# Reshaping a minibinder against a bacterial single-stranded DNA-binding protein

The target was a single-stranded DNA-binding protein from Pseudomonadaceae, a type of protein that coats exposed DNA during replication and repair. The site lay mainly along its β-strands, where nonpolar side chains sat among charged ones.

Target sequence: MARSLNKVQLIGNVGGQPDCRVTSAGKQIAAFTLATGESWVDKETGATKEQVEWHRIVAFGKIAELIAQYVSKGSRLYIQGKQKTRVWEDKDGIKRYTTEVVVDMSGEVIFLDQKPAAEAARPSNTGTPAEPHDTPNTNYDSFDDEIPY

Starting design, a helical minibinder of 94 residues: SSLRELYEKLSGLFNDEERAYFRSLYEEFLRLVAEPEPDEDALDYVIALFRLHFVEYRRARAPEGPNERSRRFDAYANAFLDRLFDERDAALAR

Predicted complex (target, then binder):
């Protein structure tokens, strides 16, 4: 069989608190949704247009452990995983498809530019923008100062 | 057993589409644990799908946060997930 590539890369914001679990053997599992957005200016009207896509994420192992430790609603993440689709039949016998991004040892998570809220629970970053905020773990050193926000 | 009892209680909270989906997933879990040499990655994937779709169930019915119905769902869901892990561990220990 020829070699293939199944890789999904996303940068977005976590929709709600990840649902995390540690097995009796110490294996971590995390489940959450991630929002990715696009915006552009409509050339004819000059108005800003926006579009958001929601992604289903399941993570395993060390990556899930890091997510459980550092990630909350609104956290901004880079995610690299693989696409997996499950086929099932609905109540009417019609085939339906459910797709998620799986992140395990072969994938990656990177916590991006979030500041902790006023709590000291997070080591460096939290995301609580005007309402949803990012809460990654990074150094506080002027990272925001160097990048236009 | 108590896994099936918990599933039936959860199933009572599902609509018809949810029930069809979760039944498919539950039957897959039962098939996997019954294998002579269960596939740990496949078991963990099915459990992760239960967790993921419980997150989505919760968001659809309690978008502003917990209420009485969502707390009842959470109690059954957490117990069910705990039992899924117990059955997974038992199957892998064989």
């Amino acid at each position: 069989m020829a070699r293939s590539l199944n890789k999904v890369q996303l940068i977005g914001n976590v929709g709600g608190q990840p649902d995390c679990r540690v097995t009796s053997a110490g294996k971590q599992i995390a489940a959450f949704t991630l929002a990715t957005g696009e915006s552009w200016v409509d050339k004819e009207t000059g108005a800003t247009k926006e579009q958001v896509e929601w992604h289903r994420i399941v993570a395993f192992g060390k990556i899930a452990e890091l997510i459980a430790q550092y990630v909350s609603k609104g956290s901004r993440l880079y995610i690299q995983g693989k696409q997996k689709t499950r086929v099932w039949e609905d109540k009417d016998g019609i085939k339906r498809y459910t797709t998620e991004v799986v992140v395990d040892m072969s994938g990656e998570v990177i916590f991006l530019d979030q500041k902790p809220a006023a709590e000291a629970a997070r080591p460096s970053n939290t995301g609580t923008p005007a309402e949803p905020h990012d809460t990654p773990n990074t150094n506080y050193d002027s990272f925001d100062d160097e990048i236009p926000y | 057993s108590s896994l099936r009892e918990l599933y039936e209680k959860l199933s009572g909270l599902f609509n018809d589409e949810e029930r069809a989906y979760f039944r498919s997933l539950y039957e897959e879990f039962l098939r996997l644990v019954a294998e002579p040499e269960p596939d740990e990655d496949a078991l963990d994937y099915v459990i992760a799908l239960f967790r993921l779709h419980f997150v989505e169930y919760r968001r659809a019915r309690a978008p502003e946060g917990p209420n009485e119905r969502s707390r009842r769902f959470d109690a059954y869901a957490n117990a069910f997930l705990d039992r899924l892990f117990d059955e997974r561990d038992a199957a892998l220990a064989r």

Binder helix 3 lay across target Ala31, Phe32, Val58 and Phe60. Helix 2 met target Arg86 and Trp88, while helix 4 reached target Arg21, Thr23 and Ile29.

All structures and binding outcomes here were predicted by computer, not measured. Each step made one mutation in the working design, meaning the best binder up to that point.

## Step 1: p.Asp44Ala

With p.Asp44Ala in helix 3, computed binding went down sharply. The aspartate had rested against target Lys27 and formed a salt bridge with it. Alanine offered neither the charge nor the reach, but the model could not place this variant reliably, so the cause remained uncertain. The starting design was kept.

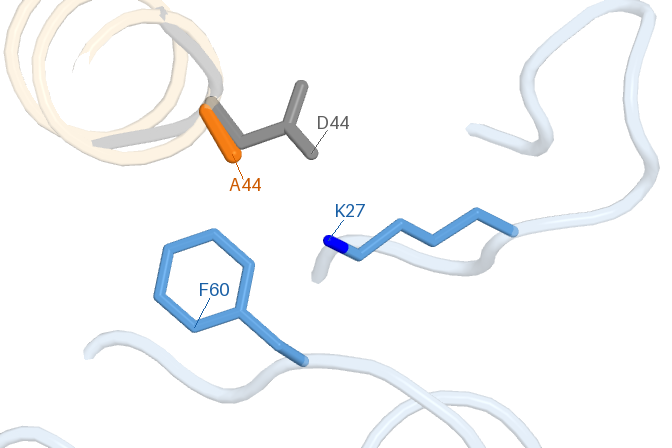
The p.Asp44Ala variant laid onto the earlier pose, with the old side chain gray, the new one orange, and target Lys27 and Phe60 blue. These views use one predicted model apiece and draw its polar contacts as dashes; a bond that most other predictions lack is treated as absent in the text.

## Step 2: p.Asn78Asp

The mutation p.Asn78Asp in helix 4 made predicted binding much stronger. Neither asparagine nor aspartate touched the target consistently, so direct contacts did not explain the gain. Because the swap added negative charge with little change of shape, longer-range attraction was one possible cause. The mutation entered the working design.

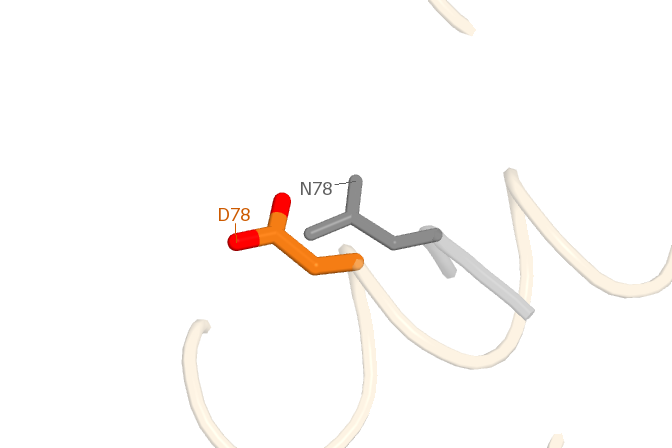
The site of p.Asn78Asp, with no target residue close enough to be drawn.

## Step 3: p.Leu49Ile

After p.Leu49Ile in helix 3, the design was less likely to bind, by the model. Both isomers lay against target Glu100. Nearby, binder Tyr45 gained contact with target Arg86, while binder Ser24 lost its backbone hydrogen bond to that arginine. Isoleucine's branching close to the backbone may have disturbed the local fit, and leucine stayed.

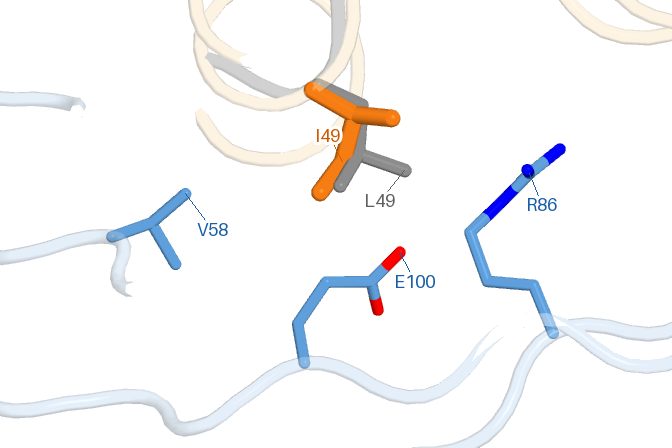
The mutation p.Leu49Ile beside target Val58, Arg86 and Glu100.

## Step 4: p.Arg51Met

Computed binding went up greatly with p.Arg51Met in helix 3. Arginine had formed a salt bridge with target Asp19 but also sat near the like charge of target Arg21. Methionine still touched both and added target Cys20, Ile29, Ala30 and Ala31, suggesting that a flexible, uncharged chain relieved repulsion and fitted the strands better.

The binder also shifted. Its Tyr21 gained a hydrogen bond to target Arg56, its Ser24 met target Trp88, and its Asp78 formed a salt bridge with target Arg21. Some packing was lost at binder Asp16, Asp44 and His53. The working design now carried Met51 alongside Asp78.

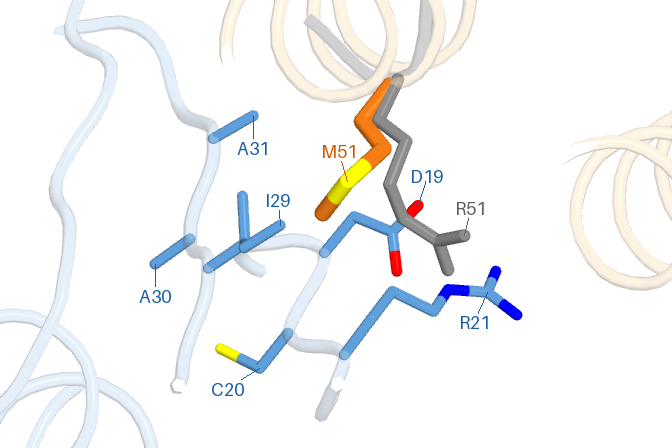
The mutation p.Arg51Met among target Asp19, Cys20, Arg21, Ile29, Ala30 and Ala31.

## Step 5: p.Ala20Trp

In helix 2, p.Ala20Trp left predicted binding about the same. Alanine had touched target Trp88 and Asp90, whereas the bulky indole lay against target Asp90 and Lys91. Binder Asp16 also reached that lysine, but binder Ser24 lost contact with target Trp88. The extra bulk seemed only to trade contacts, and it was not kept.

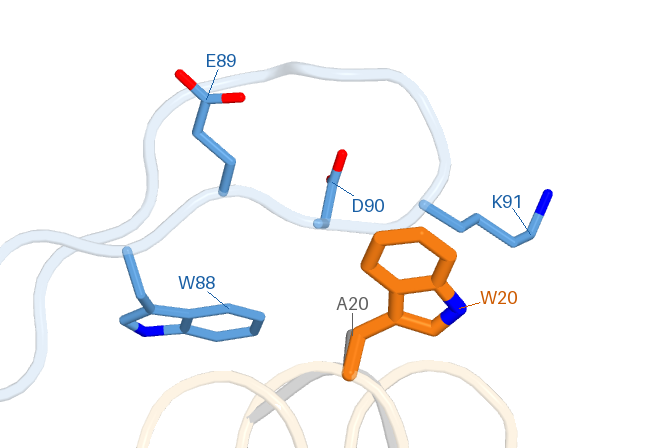
The mutation p.Ala20Trp near target Trp88, Glu89, Asp90 and Lys91, with the old binder laid onto the new pose.

## Step 6: p.Ala20Lys

At the same position, p.Ala20Lys made little difference to computed binding. Lysine kept the contact with target Trp88 but formed no salt bridge with target Asp90, lying instead near the positive charge of target Arg96. With no partner gained for the new charge, alanine remained.

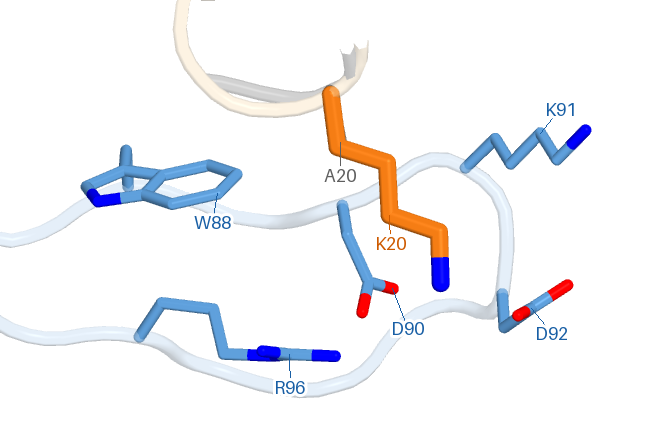
The mutation p.Ala20Lys with target Trp88, Asp90, Lys91, Asp92 and Arg96.

## Step 7: p.Ala20Val

The p.Ala20Val variant was about as likely to bind as the working design, by the model. Valine preserved alanine's contacts with target Trp88 and Asp90. Elsewhere, binder Glu28 formed a salt bridge with target Arg86, and binder Arg59 a hydrogen bond to target Thr33, without evident benefit. Position 20 appeared broadly tolerant and stayed alanine.

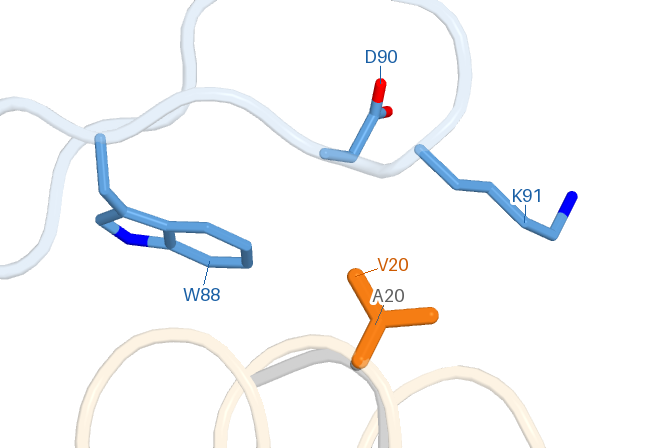
The mutation p.Ala20Val near target Trp88, Asp90 and Lys91, with the old binder laid onto the new pose.

## Step 8: p.Leu52Asp

Predicted binding became much weaker with p.Leu52Asp in helix 3. Leucine had nestled against target Ala31, Phe32, Arg56 and Val58. Aspartate retained only the arginine, with which it formed a salt bridge, and binder Tyr21, Ser24 and Met51 also lost contacts. The ion pair probably could not repay the lost packing and the cost of stripping water from a charge on this largely nonpolar patch. Leucine was retained.

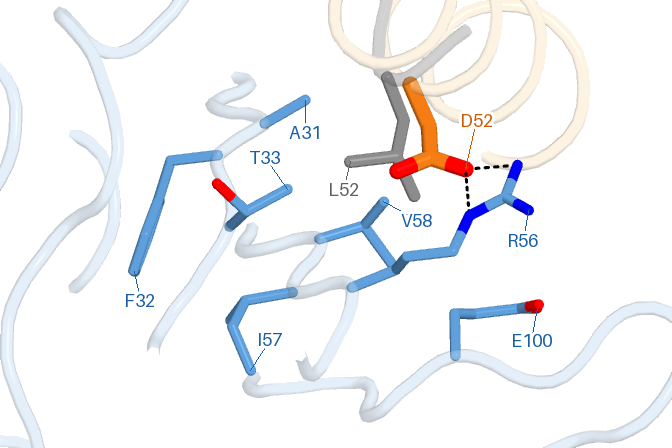
The mutation p.Leu52Asp facing target residues including Ala31, Phe32, Arg56 and Val58.

## Step 9: p.Arg59Thr

Further along helix 3, p.Arg59Thr left computed binding essentially level. The long arginine had leaned on target Trp54, while threonine only grazed target Gly16. Binder Val55 gained contact with target Asp19. The tryptophan contact therefore seemed dispensable, but the mutation was not carried forward.

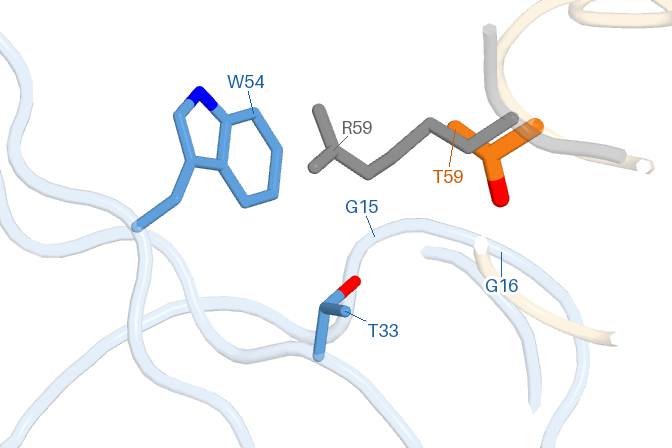
The mutation p.Arg59Thr near target Gly15, Gly16, Thr33 and Trp54.

## Step 10: p.Leu52Met

With p.Leu52Met, predicted binding held steady. Methionine kept leucine's contacts with target Ala31, Phe32 and Arg56, and touched target Ile57 in place of Val58. Around target Arg21, binder Leu81 lost contact and binder Arg58 brought a like charge close. Set beside step 8, this suggested that position 52 needed nonpolar bulk more than one exact shape. Leucine stayed.

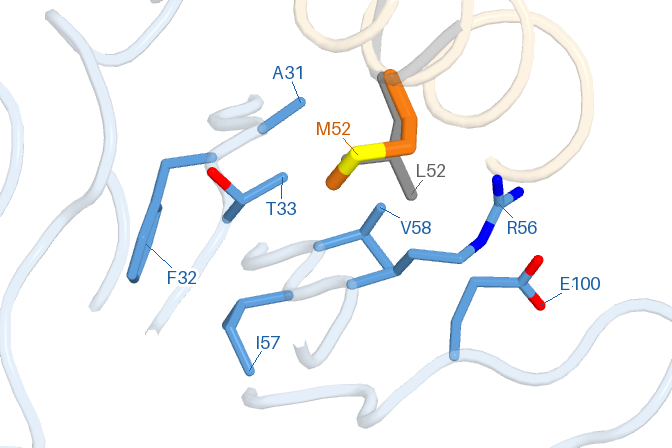
The mutation p.Leu52Met facing target residues including Ala31, Phe32, Arg56, Ile57 and Val58.

## Step 11: p.Ser24Gln

The helix 2 mutation p.Ser24Gln had no clear effect on computed binding. Like serine, glutamine hydrogen-bonded to target Arg86 and touched target Trp88, though the backbone hydrogen bond was gone. Binder Leu49 gained contact with the same arginine. A longer polar chain apparently served equally well, and serine was kept.

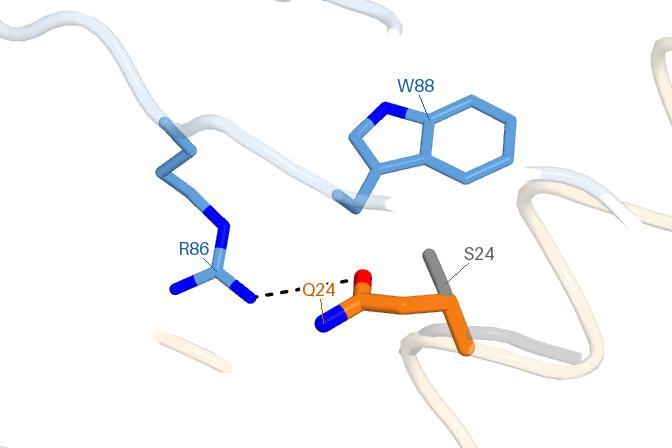
The mutation p.Ser24Gln beside target Arg86 and Trp88.

## Step 12: p.Asp89Tyr

By the model, p.Asp89Tyr in helix 4 made the design neither more nor less likely to bind. Aspartate's hydrogen bond to Ser24 in a target loop gave way to tyrosine packing against that serine, and binder Asp44 settled against target Lys27. The exchange seemed even and was not adopted.

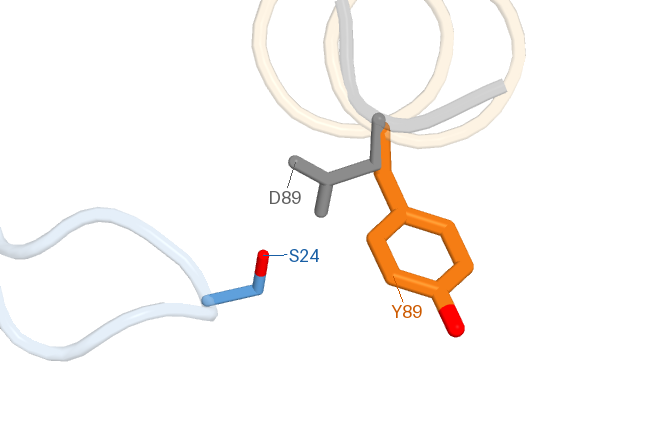
The mutation p.Asp89Tyr next to target Ser24.

## Step 13: p.Leu81Pro

Computed binding scarcely moved after p.Leu81Pro in helix 4. Proline touched target Arg21, as leucine had. That arginine's salt bridge passed from binder Asp78 to binder Asp82, while Asp78 gained a backbone hydrogen bond to it. Proline usually strains a helix, but no penalty showed in predicted binding. The working design kept leucine.

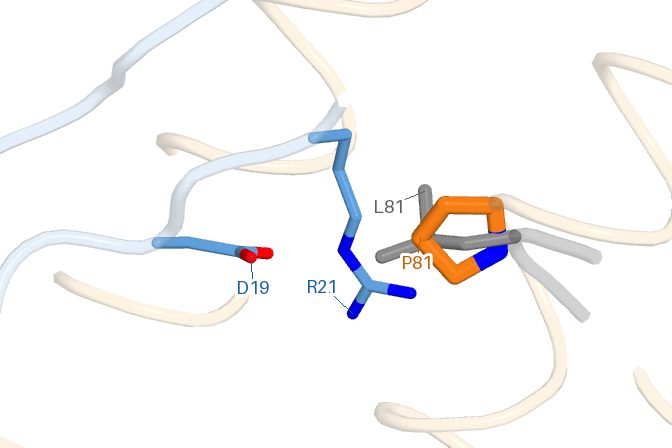
The mutation p.Leu81Pro near target Asp19 and Arg21.

## Step 14: p.Ser24Asn

Back in helix 2, p.Ser24Asn left predicted binding much as it was. Asparagine behaved like glutamine, keeping a hydrogen bond to target Arg86 and contact with target Trp88 while losing the backbone bond. Binder Tyr45 and Leu49 both came against that arginine. Serine stayed, although these results suggested that losing its backbone bond could not alone explain step 3.

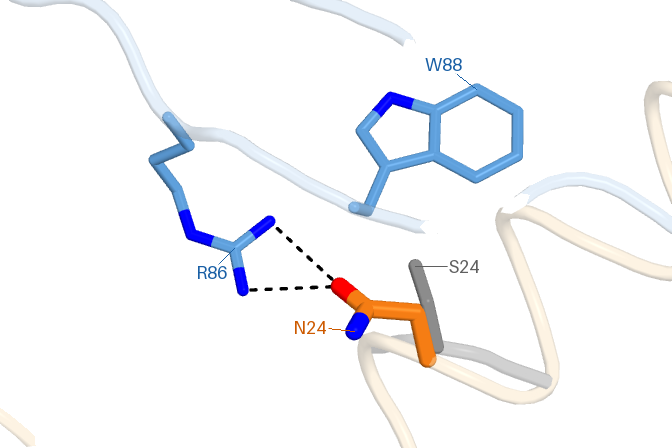
The mutation p.Ser24Asn beside target Arg86 and Trp88.

## Step 15: p.Arg88Asp

The charge reversal p.Arg88Asp in helix 4 produced no real change in computed binding. Arginine had rested on target Thr23, whereas aspartate found no lasting partner. Among other adjustments, target Lys27 lost its salt bridge with binder Asp41 and gained packing from binder Asp44. Extra negative charge evidently did not help everywhere, and the mutation was set aside.

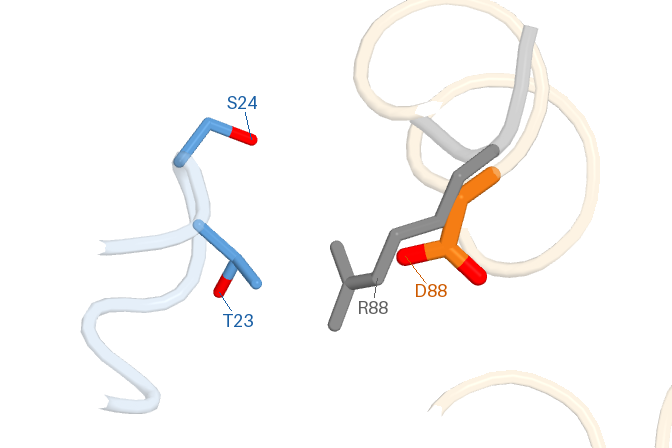
The mutation p.Arg88Asp near target Thr23 and Ser24.

## Step 16: p.Tyr45Met

With p.Tyr45Met in helix 3, the modelled likelihood of binding stayed similar. Tyrosine had lain against target Lys84 and hydrogen-bonded to target Glu100. The binder repositioned, with methionine contacting target Val58, Phe60, Glu100 and Val102. New nonpolar packing may have balanced the lost hydrogen bond. Tyrosine remained.

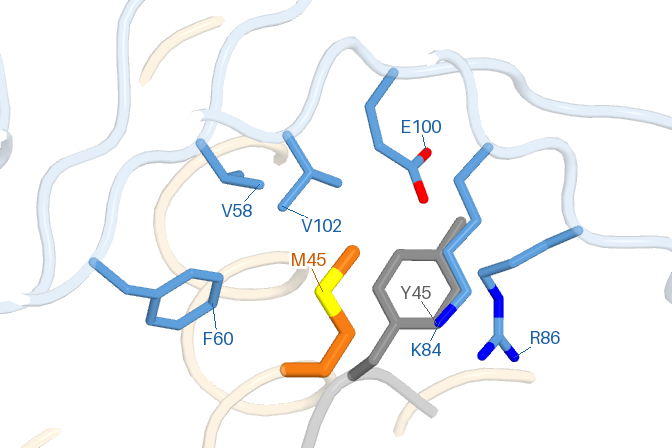
The mutation p.Tyr45Met among target Val58, Phe60, Lys84, Arg86, Glu100 and Val102.

## Step 17: p.Asp44Ile

Predicted binding was roughly unchanged by p.Asp44Ile in helix 3. Isoleucine gave up the salt bridge with target Lys27, kept contact with target Ile29 and added target Thr23 and Phe60. It may have replaced the ion pair with packing that alanine could not supply, though step 1 had used an earlier design and was not directly comparable. Aspartate was kept.

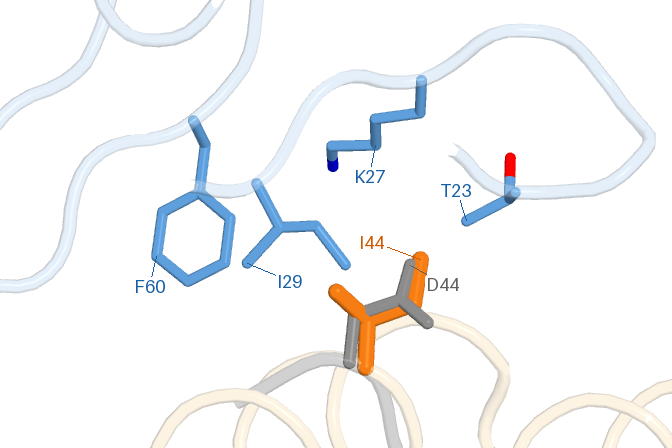
The mutation p.Asp44Ile with target Thr23, Lys27, Ile29 and Phe60.

## Step 18: p.Asp16Ser

In helix 2, p.Asp16Ser left computed binding about where it had been. Aspartate had only brushed Lys91 in a target loop, and serine made no persistent contact, so the position probably contributed little. Elsewhere, binder Arg59 hydrogen-bonded to target Thr33 and binder Arg58 approached target Arg21. The mutation was not retained.

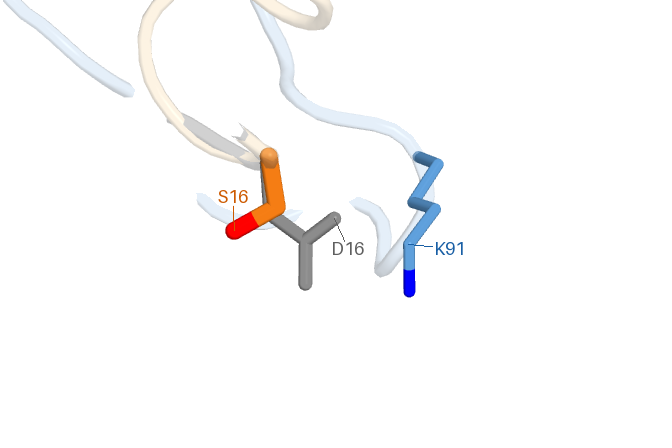
The mutation p.Asp16Ser near target Lys91.

## The resulting design and what the predictions favored

The best design carried p.Asn78Asp and p.Arg51Met. Its predicted binding was much stronger than the starting design's, and its interface was modelled with confidence.

Final sequence: SSLRELYEKLSGLFNDEERAYFRSLYEEFLRLVAEPEPDEDALDYVIALFMLHFVEYRRARAPEGPNERSRRFDAYADAFLDRLFDERDAALAR

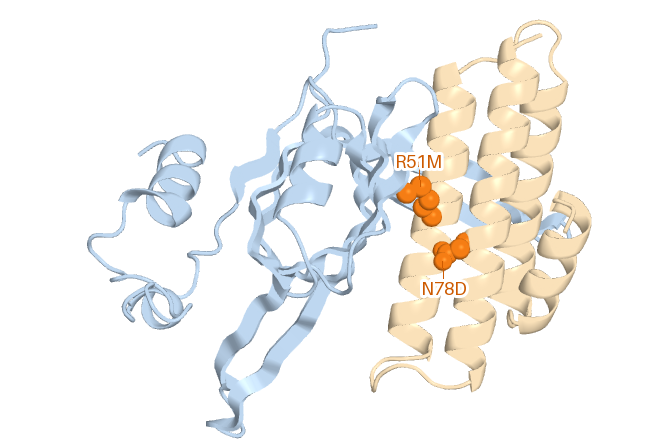
The whole final complex, with the target pale blue, the binder pale orange, and side chains that differ from the start as orange spheres.

Above all, the predictions favored nonpolar side chains where helix 3 crossed the target's strands. Methionine suited binder position 51, reaching target Ile29 and Ala31 without placing a positive charge beside target Arg21. Position 52 accepted leucine or methionine against target Ala31 and Phe32, and position 49 did better with leucine than isoleucine.

Around this core, the model preferred aspartate to asparagine at binder position 78. It ended up paired with target Arg21, although its benefit appeared before that salt bridge did. Serine, asparagine and glutamine all served at binder position 24, each hydrogen-bonding to target Arg86. Binder position 44 accepted aspartate or isoleucine, and position 45 tyrosine or methionine. The mutations tried at binder positions 16, 20, 59, 81, 88 and 89 made little difference.

The choices to avoid, by these predictions, were aspartate at binder position 52, arginine at 51, isoleucine at 49 and, at least in the starting design, alanine at 44. The favored binder covered the target's nonpolar patch with nonpolar side chains, even at the price of a salt bridge, and met the surrounding charges with polar or oppositely charged partners.